The binder covers a face of a DUF669 domain-containing protein from Bacteroidota. This surface is built mostly from β-strands, with aromatic and aliphatic side chains lying among polar and charged ones and loops at the margins. The binder is a 63-residue minibinder that lays two helices across it.

Target sequence: MIILSEAMQTISTNWNNKFVELTPGVYRLDVGLKLKDETIRYQFVYVWQVKNQNGRDQVFMNSRAGMYNNNLNLYQLLKDSGSGYYSTITIVPDKNAEGNPCETVVVQASPYLDSLSVELLGDIIFEVANEADWLEEKHFGGDNN

Starting binder sequence: SRITKEQYEELLEELEELMEEAAEFGSGGSAGLSPREKFRKGRELLIARMSVLNRIDVYDKQQ

Here is the predicted structure of the unmutated complex.
Amino acid sequence: MIILSEAMQTISTNWNNKFVELTPGVYRLDVGLKLKDETIRYQFVYVWQVKNQNGRDQVFMNSRAGMYNNNLNLYQLLKDSGSGYYSTITIVPDKNAEGNPCETVVVQASPYLDSLSVELLGDIIFEVANEADWLEEKHFGGDNN
Amino acid sequence: SRITKEQYEELLEELEELMEEAAEFGSGGSAGLSPREKFRKGRELLIARMSVLNRIDVYDKQQ
Repeated sequence: MIILSEAMQTISTNWNNKFVELTPGVYRLDVGLKLKDETIRYQFVYVWQVKNQNGRDQVFMNSRAGMYNNNLNLYQLLKDSGSGYYSTITIVPDKNAEGNPCETVVVQASPYLDSLSVELLGDIIFEVANEADWLEEKHFGGDNN
Repeated sequence: SRITKEQYEELLEELEELMEEAAEFGSGGSAGLSPREKFRKGRELLIARMSVLNRIDVYDKQQ
């Protein structure tokens, strides 16, 4: 069984990407995505370990694509959600900068810790980042949503 | 949707508190709850952390 903190450090080192522990047990990985024009865009993936109701550990991942608005094509978002091997696109309750309720489009994955290798964890984190970045570009016009 | 550095620091504190609350819930703080209530509370705590992390992401992307 992998240890999440050690696995995250190994992934960060192998990818030469920035790795931050925001608070004990919650990690941000800055995933570099090479674009067609050879520039690199970074997508953040937040990773932490959760004990589920059956007492098993899961590694939860979240990457934000953008705030939901009425101009989004929900039919297309639902179709896009089927593209992930491990991840899913969903809409979650959130708060805006004013502290008012809103909703946010995210990409998530939550594999069981005991099913992971470091390599598989990296593959899933990359998928989450890539899908969130793609959604951000496709539905929100770039990283600033 | 700008997040100030002061708001960001408050979000980090909230995140830590939510992580502690979730750990306490998983280690016995759910005693006396039905399976359905445990599921709802667990999901509520997960959503709260996602909301905080989504707002942290807004700040992180502005840097």

All structures here are computed, as is every verdict on whether a mutation helps, harms or preserves binding; nothing is measured. Mutations are always in the binder, and each design is made from and compared with the incumbent, the best design up to that point.

## Design 1: L12E, L15F and R49Y

Assuming the binder acquires L12E, L15F and R49Y, the complex is predicted to be less stable. In the first helix, Leu12 rests against the target's Leu22, which Glu12 hardly reaches. Phe15 keeps the target's Val26 but trades Thr23 for Trp48, and Tyr49, in the second helix, settles against Trp48 and Val50, which the arginine only grazes.

Some contacts appear elsewhere, but the binder's Met19 and Leu46 both lose the target's Trp48. The new rings may displace useful packing, or the glutamate may suit a hydrophobic neighbour poorly; the effects cannot be separated. The starting design remains the incumbent.

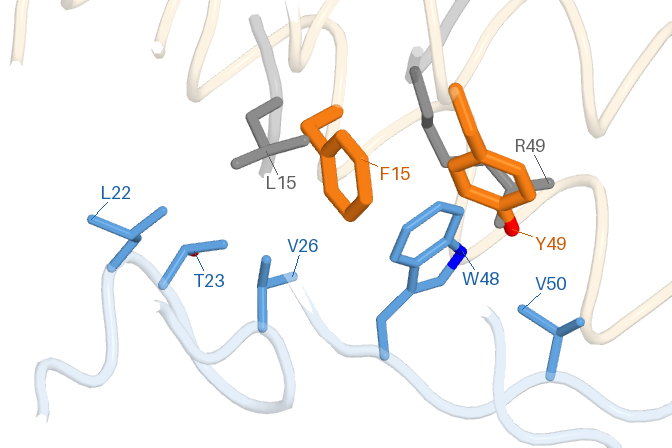
L15F and R49Y near the target's Thr23, Val26, Trp48 and Val50, with old side chains in gray, new ones in orange and target residues in blue. Throughout, dashed lines are the polar contacts of just the one model drawn; the text follows the consensus of the predictions, so the two can differ.

## Design 2: D57L

If D57L goes ahead, the incumbent is expected to be by far the better binder. Asp57, in the second helix, hydrogen-bonds to the target's Tyr46 and lies against both that residue and Arg64. With leucine, the model cannot place the binder reliably. Leucine is similar in size but can neither accept the hydrogen bond nor complement the arginine's charge, which probably explains the loss. Asp57 stays.

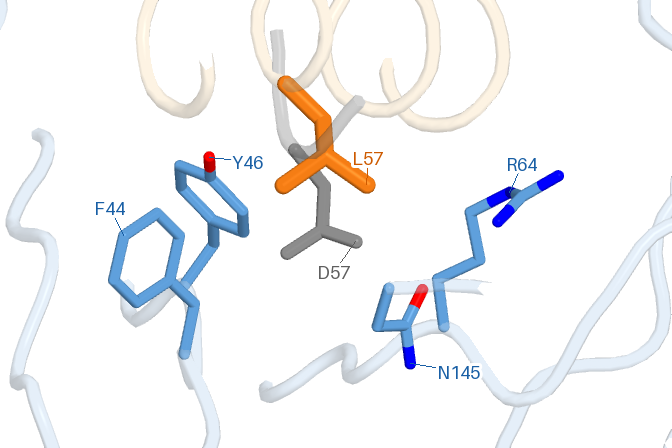
D57L beside the target's Phe44, Tyr46 and Arg64.

## Design 3: M19F, L46Y and D57L

When it comes to M19F, L46Y and D57L together, predicted binding gets much worse. In the incumbent, Met19 touches the target's Val26 and Trp48, and Leu46 touches Trp48 and Phe60. The variant has no trustworthy docked structure, so there are no new contacts to read. Since D57L does comparable damage alone, the result says little about the two aromatic substitutions, except that they do not rescue it. None is kept.

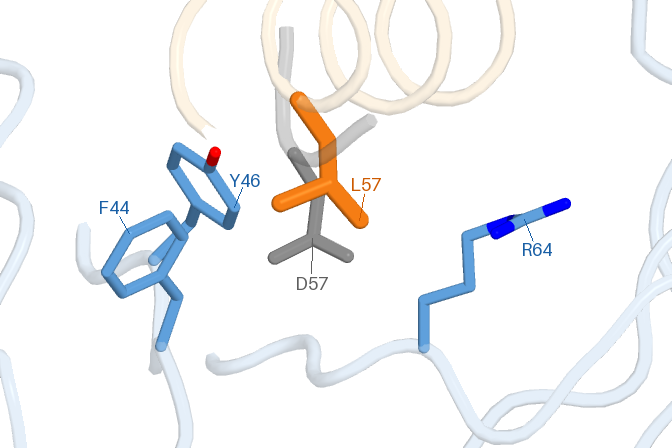
D57L with the target's Phe44, Tyr46 and Arg64.

## Design 4: R55H

With R55H in the binder, the modelled complex is less stable. Arg55 reaches from the second helix to form a salt bridge with the target's Asp94 and lean on Lys95. Histidine, shorter and mostly neutral, scarcely meets either. The binder's Asp57 gains a salt bridge to the target's Arg64, but Ile3, Ser51 and Val58 each lose packing. A long, positive side chain seems to secure this edge of the site, and Arg55 is retained.

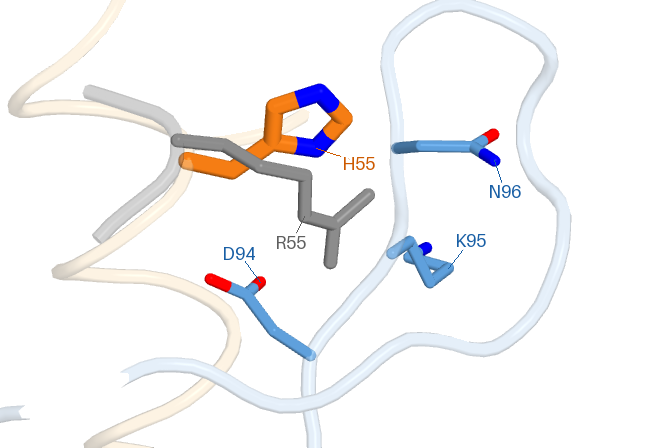
R55H next to the target's Asp94, Lys95 and Asn96.

## Design 5: R49W, D57E and D60N

If R49W, D57E and D60N go ahead, the incumbent is predicted to bind far better than the variant. All three lie in the second helix, and the altered binder finds no dependable position on the target. Glu57 keeps the charge of aspartate but is longer, perhaps too long for the hydrogen bond to the target's Tyr46. However, Asn60 also gives up a salt bridge to the target's Arg28, and Trp49 adds bulk near Trp48, so no single mutation can be blamed. All are discarded.

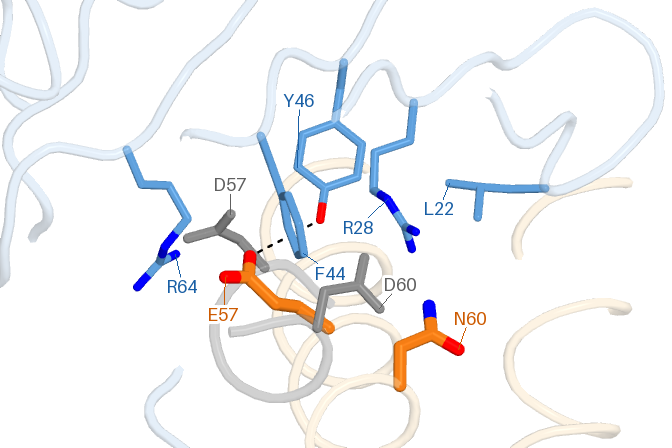
D57E and D60N among the target's Arg28, Phe44, Tyr46 and Arg64.

## Design 6: D60L

As for D60L, computed binding gets better. Asp60, near the end of the second helix, forms a salt bridge with the target's Arg28 and a hydrogen bond with Tyr46, while lying against Arg28 and Phe44. Leucine gives up both polar bonds and keeps the packing. A plausible reading is that the phenyl ring and the arginine's aliphatic stem favor a hydrophobic partner, and that the bonds do not repay the cost of stripping water from a carboxylate.

Elsewhere, the binder's Met19, Phe25 and Arg49 gain contacts, Leu46 and Ile56 lose some, and Lys61 no longer sits close to the like-charged Arg64 of the target. This design becomes the incumbent.

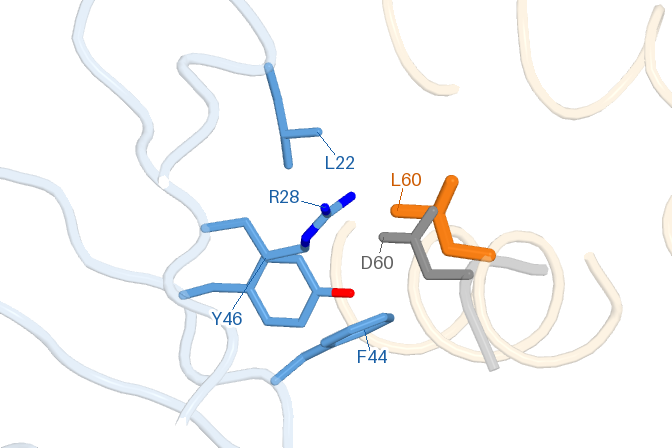
D60L with the target's Arg28, Phe44 and Tyr46.

## Design 7: L53I

Assuming the binder takes on L53I, the complex should be about as stable as before, according to the prediction. Leu53, in the second helix, sits against the target's Tyr46 and Trp48, and isoleucine does the same. Small gains and losses of contact occur elsewhere. This aromatic patch appears to accept either branched hydrophobic shape, and with no clear advantage Leu53 stays.

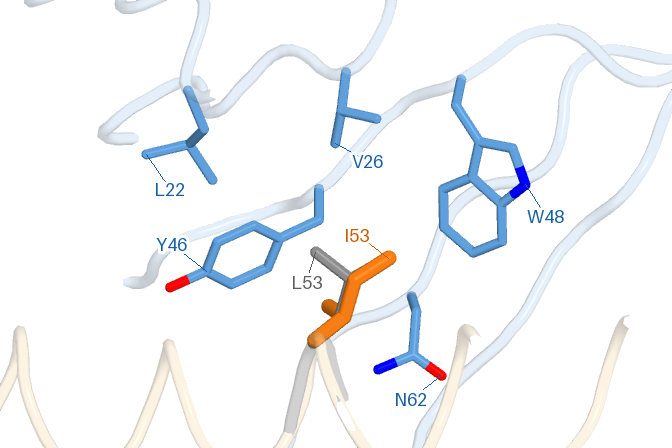
L53I facing the target's Val26, Tyr46 and Trp48.

## Design 8: L15P

Should L15P go ahead, the incumbent is expected to remain much the better binder. Leu15 covers the target's Thr23 and Val26, which proline only brushes, and the binder's Met19, a turn further along, loses Trp48 and Val50. Proline lacks the backbone NH that a helix needs, so it probably distorts the first helix as well as removing a hydrophobic contact. The mutation is dropped.

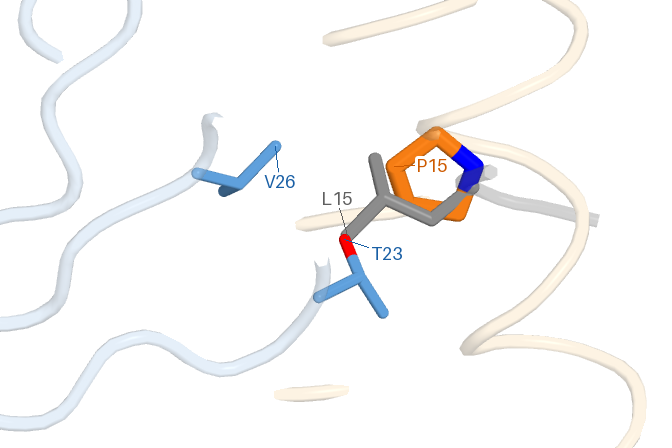
L15P near the target's Thr23 and Val26.

## Design 9: E16S, F25K and K61Q

Turning to E16S, F25K and K61Q, modelled binding gets worse. Position 16 makes only slight contact before and after, and Gln61 lies against the target's Phe44 as the lysine does. The clearest local change is at the end of the first helix, where Phe25 rests on the target's Gln53 and Lys25 finds no lasting partner. The binder's Met19 also loses the target's Val50, and Arg49 loses Trp48. Thinner packing along this side may be the cause, though no mutation is isolated. The incumbent stands.

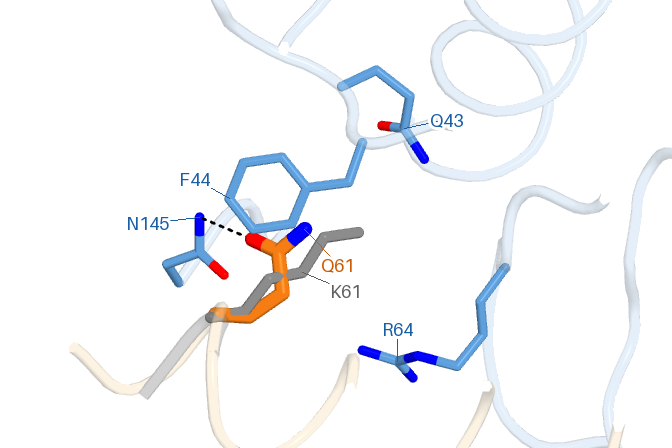
K61Q beside the target's Gln43, Phe44 and Arg64.

## Design 10: F39L

Once the binder carries F39L, the complex is predicted to be about as stable as before. Phe39, early in the second helix, only skims the target's Gln53, and so does leucine. The binder's Leu46 regains the target's Trp48 without an evident benefit. Position 39 seems peripheral to the interface, and the mutation is not adopted.

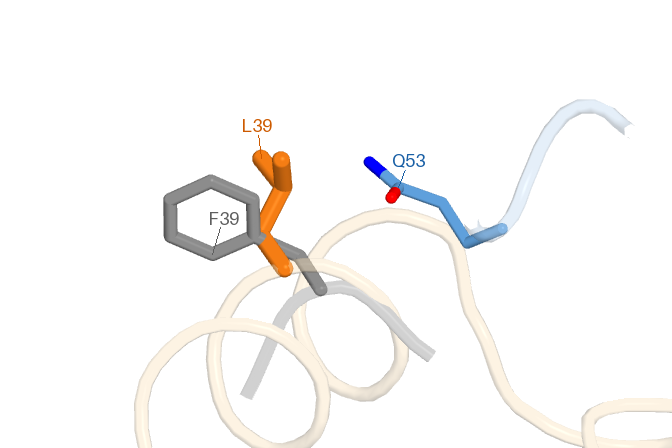
F39L near the target's Gln53.

## Design 11: D57F

If D57F goes ahead, the incumbent is computed to be the better binder by a wide margin. The aspartate's hydrogen bond to the target's Tyr46 is no longer possible, and no convincing binding arrangement emerges. A ring might in principle stack against Tyr46 or Arg64, but phenylalanine fares like leucine. The likely requirement is a compact, polar acceptor, so Asp57 is kept.

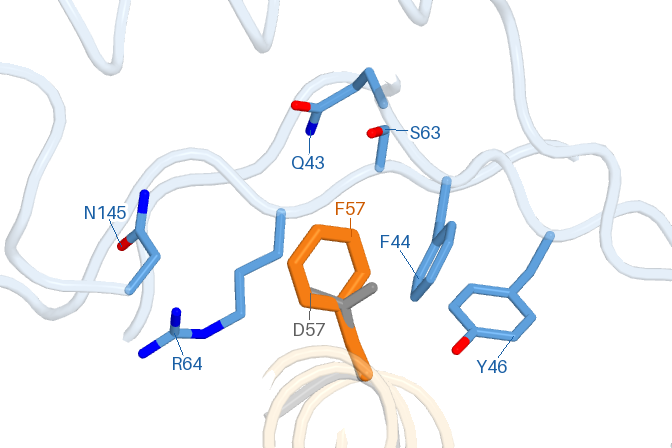
D57F among the target's Phe44, Tyr46 and Arg64.

## Design 12: M50Q

When it comes to M50Q, predicted binding gets better. Met50, in the middle of the second helix, lies against the target's Val92. Glutamine has a similar reach, but its amide instead hydrogen-bonds to the target's Asn62 and Gln108. The binder's Leu46 also recovers its contact with the target's Trp48. The gain probably comes from satisfying polar groups that methionine leaves without a good partner. This is the new incumbent, carrying D60L and M50Q.

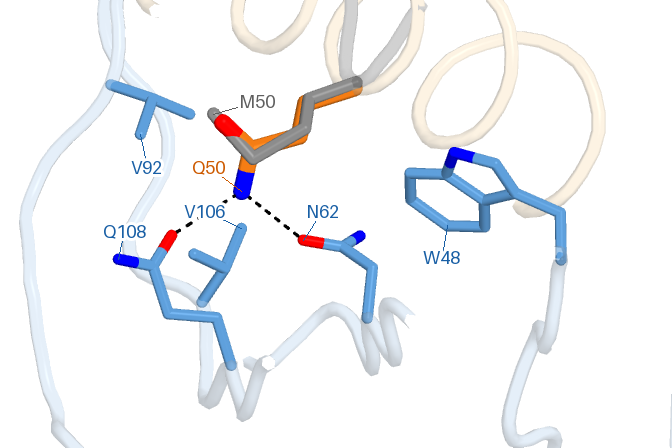
M50Q with the target's Asn62, Val92 and Gln108.

## Design 13: I3Y, I47E and R49I

Assuming the binder acquires I3Y, I47E and R49I, the modelled complex is more stable. In the binder's N-terminal loop, Tyr3 keeps the isoleucine's contact with the target's Ala97 and adds a hydrogen bond to that residue's backbone. In the second helix, Glu47 still meets the target's Pro93, and Ile49 still meets Trp48. The binder's Asn54 loses a hydrogen bond to the target's Asp94.

The new backbone bond could help, as could a purely hydrophobic neighbour for the tryptophan, but credit belongs to the set. All three mutations enter the incumbent.

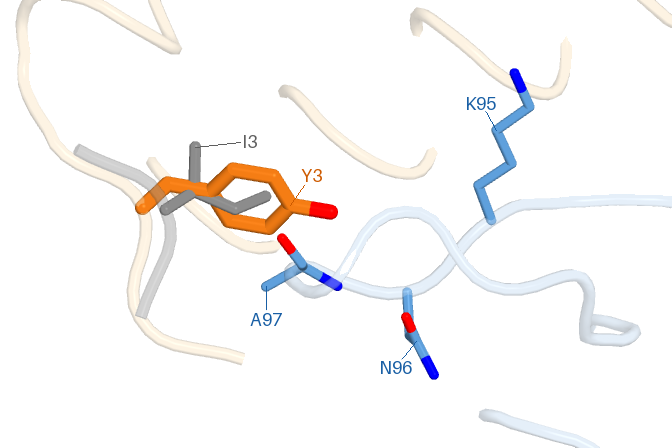
I3Y beside the target's Lys95, Asn96 and Ala97.

## Design 14: S1N, I49R and Q50M

If S1N, I49R and Q50M go ahead, the incumbent is expected to be the better binder. Asn1 is as marginal a contact as serine, and the restored Arg49 still touches the target's Trp48. Met50 lies against the target's Asn62 and Val92, but the hydrogen bonds to Asn62 and Gln108 are gone. That agrees with design 12, although the other two mutations may contribute. None is carried forward.

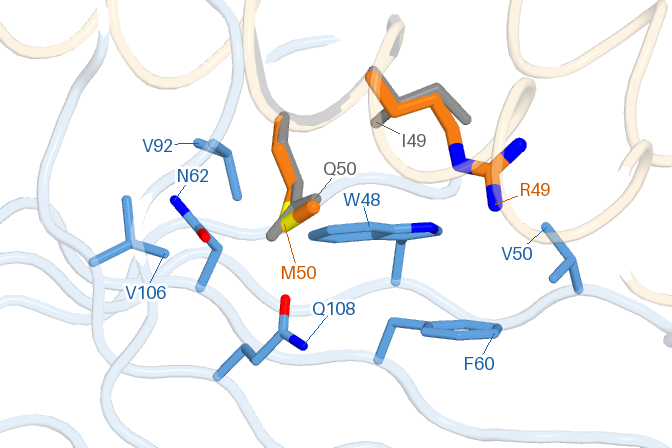
Q50M and I49R near the target's Trp48, Asn62, Val92 and Gln108.

## Design 15: A22K, I49L and L53N

As for A22K, I49L and L53N, computed binding gets much worse. Lys22, in the first helix, keeps the alanine's contact with the target's Val50, and Leu49 keeps Trp48. Asn53 retains only Tyr46, whereas leucine here also covers the target's Val26 and Trp48. The binder's Gln50 loses its bond to the target's Asn62, and Lys61 its salt bridge to Glu136. A small polar residue in this hydrophobic centre is the likeliest cause, given that isoleucine is tolerated, but it is not tested alone. The incumbent is unchanged.

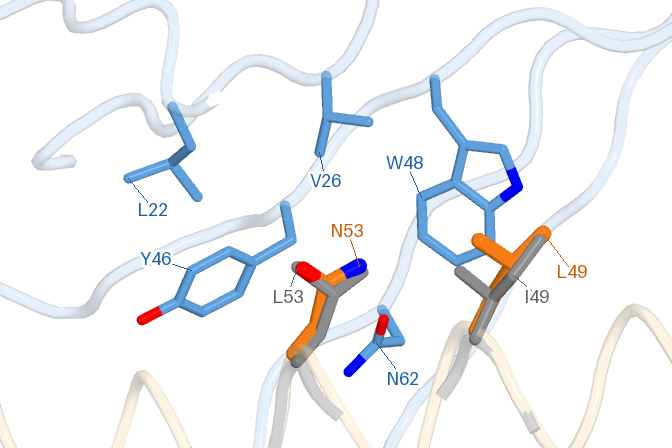
L53N and I49L with the target's Val26, Tyr46 and Trp48.

## Design 16: K61Y

With K61Y in the binder, the complex is predicted to be about as stable as before. Lys61, at the end of the second helix, lies against the target's Phe44 and forms a salt bridge with Glu136. Tyrosine keeps Phe44 and exchanges the salt bridge for hydrogen bonds to the backbone of the target's Tyr42 and Phe44. The two arrangements seem to be worth about the same, and Lys61 stays.

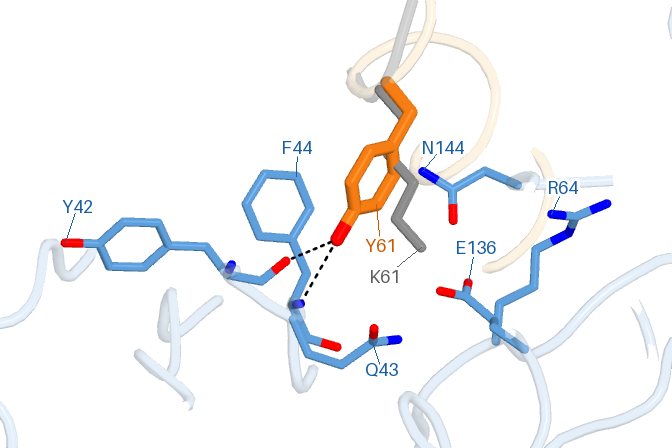
K61Y near the target's Tyr42, Phe44 and Glu136.

## The final design and what the target favors

The best design overall is design 13, which carries I3Y, I47E, R49I, M50Q and D60L. It is predicted to bind far better than the starting design, with a confidently modelled interface.

Final binder sequence: SRYTKEQYEELLEELEELMEEAAEFGSGGSAGLSPREKFRKGRELLEAIQSVLNRIDVYLKQQ

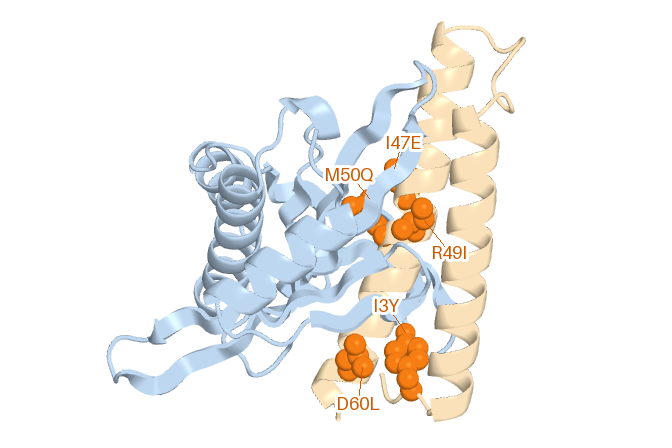
The whole final complex, with the target in pale blue, the binder in pale orange and the side chains that differ from the start as orange spheres.

The predictions favor hydrophobic cover for the target's Val26, Tyr46 and Trp48, supplied by the binder's Leu15, Met19, Leu46, Ile49 and Leu53, with isoleucine an equal option at 53. They also favor leucine over aspartate at binder position 60, against the target's Arg28 and Phe44, even at the price of a salt bridge.

Around that packing, the favored polar side chains are specific: aspartate at 57 for the target's Tyr46 and Arg64, glutamine at 50 for Asn62 and Gln108, and arginine at 55 for Asp94. The binder's Tyr3, Glu47 and Ile49 are supported only as a group. There is latitude at 39, where leucine matches phenylalanine, and at 61, where tyrosine matches lysine.

The predictions argue most strongly against a hydrophobic residue at binder position 57 and proline at 15, and plainly against histidine at 55. Glutamate at 57 and asparagine at 53 also look risky, although each appears only alongside other mutations.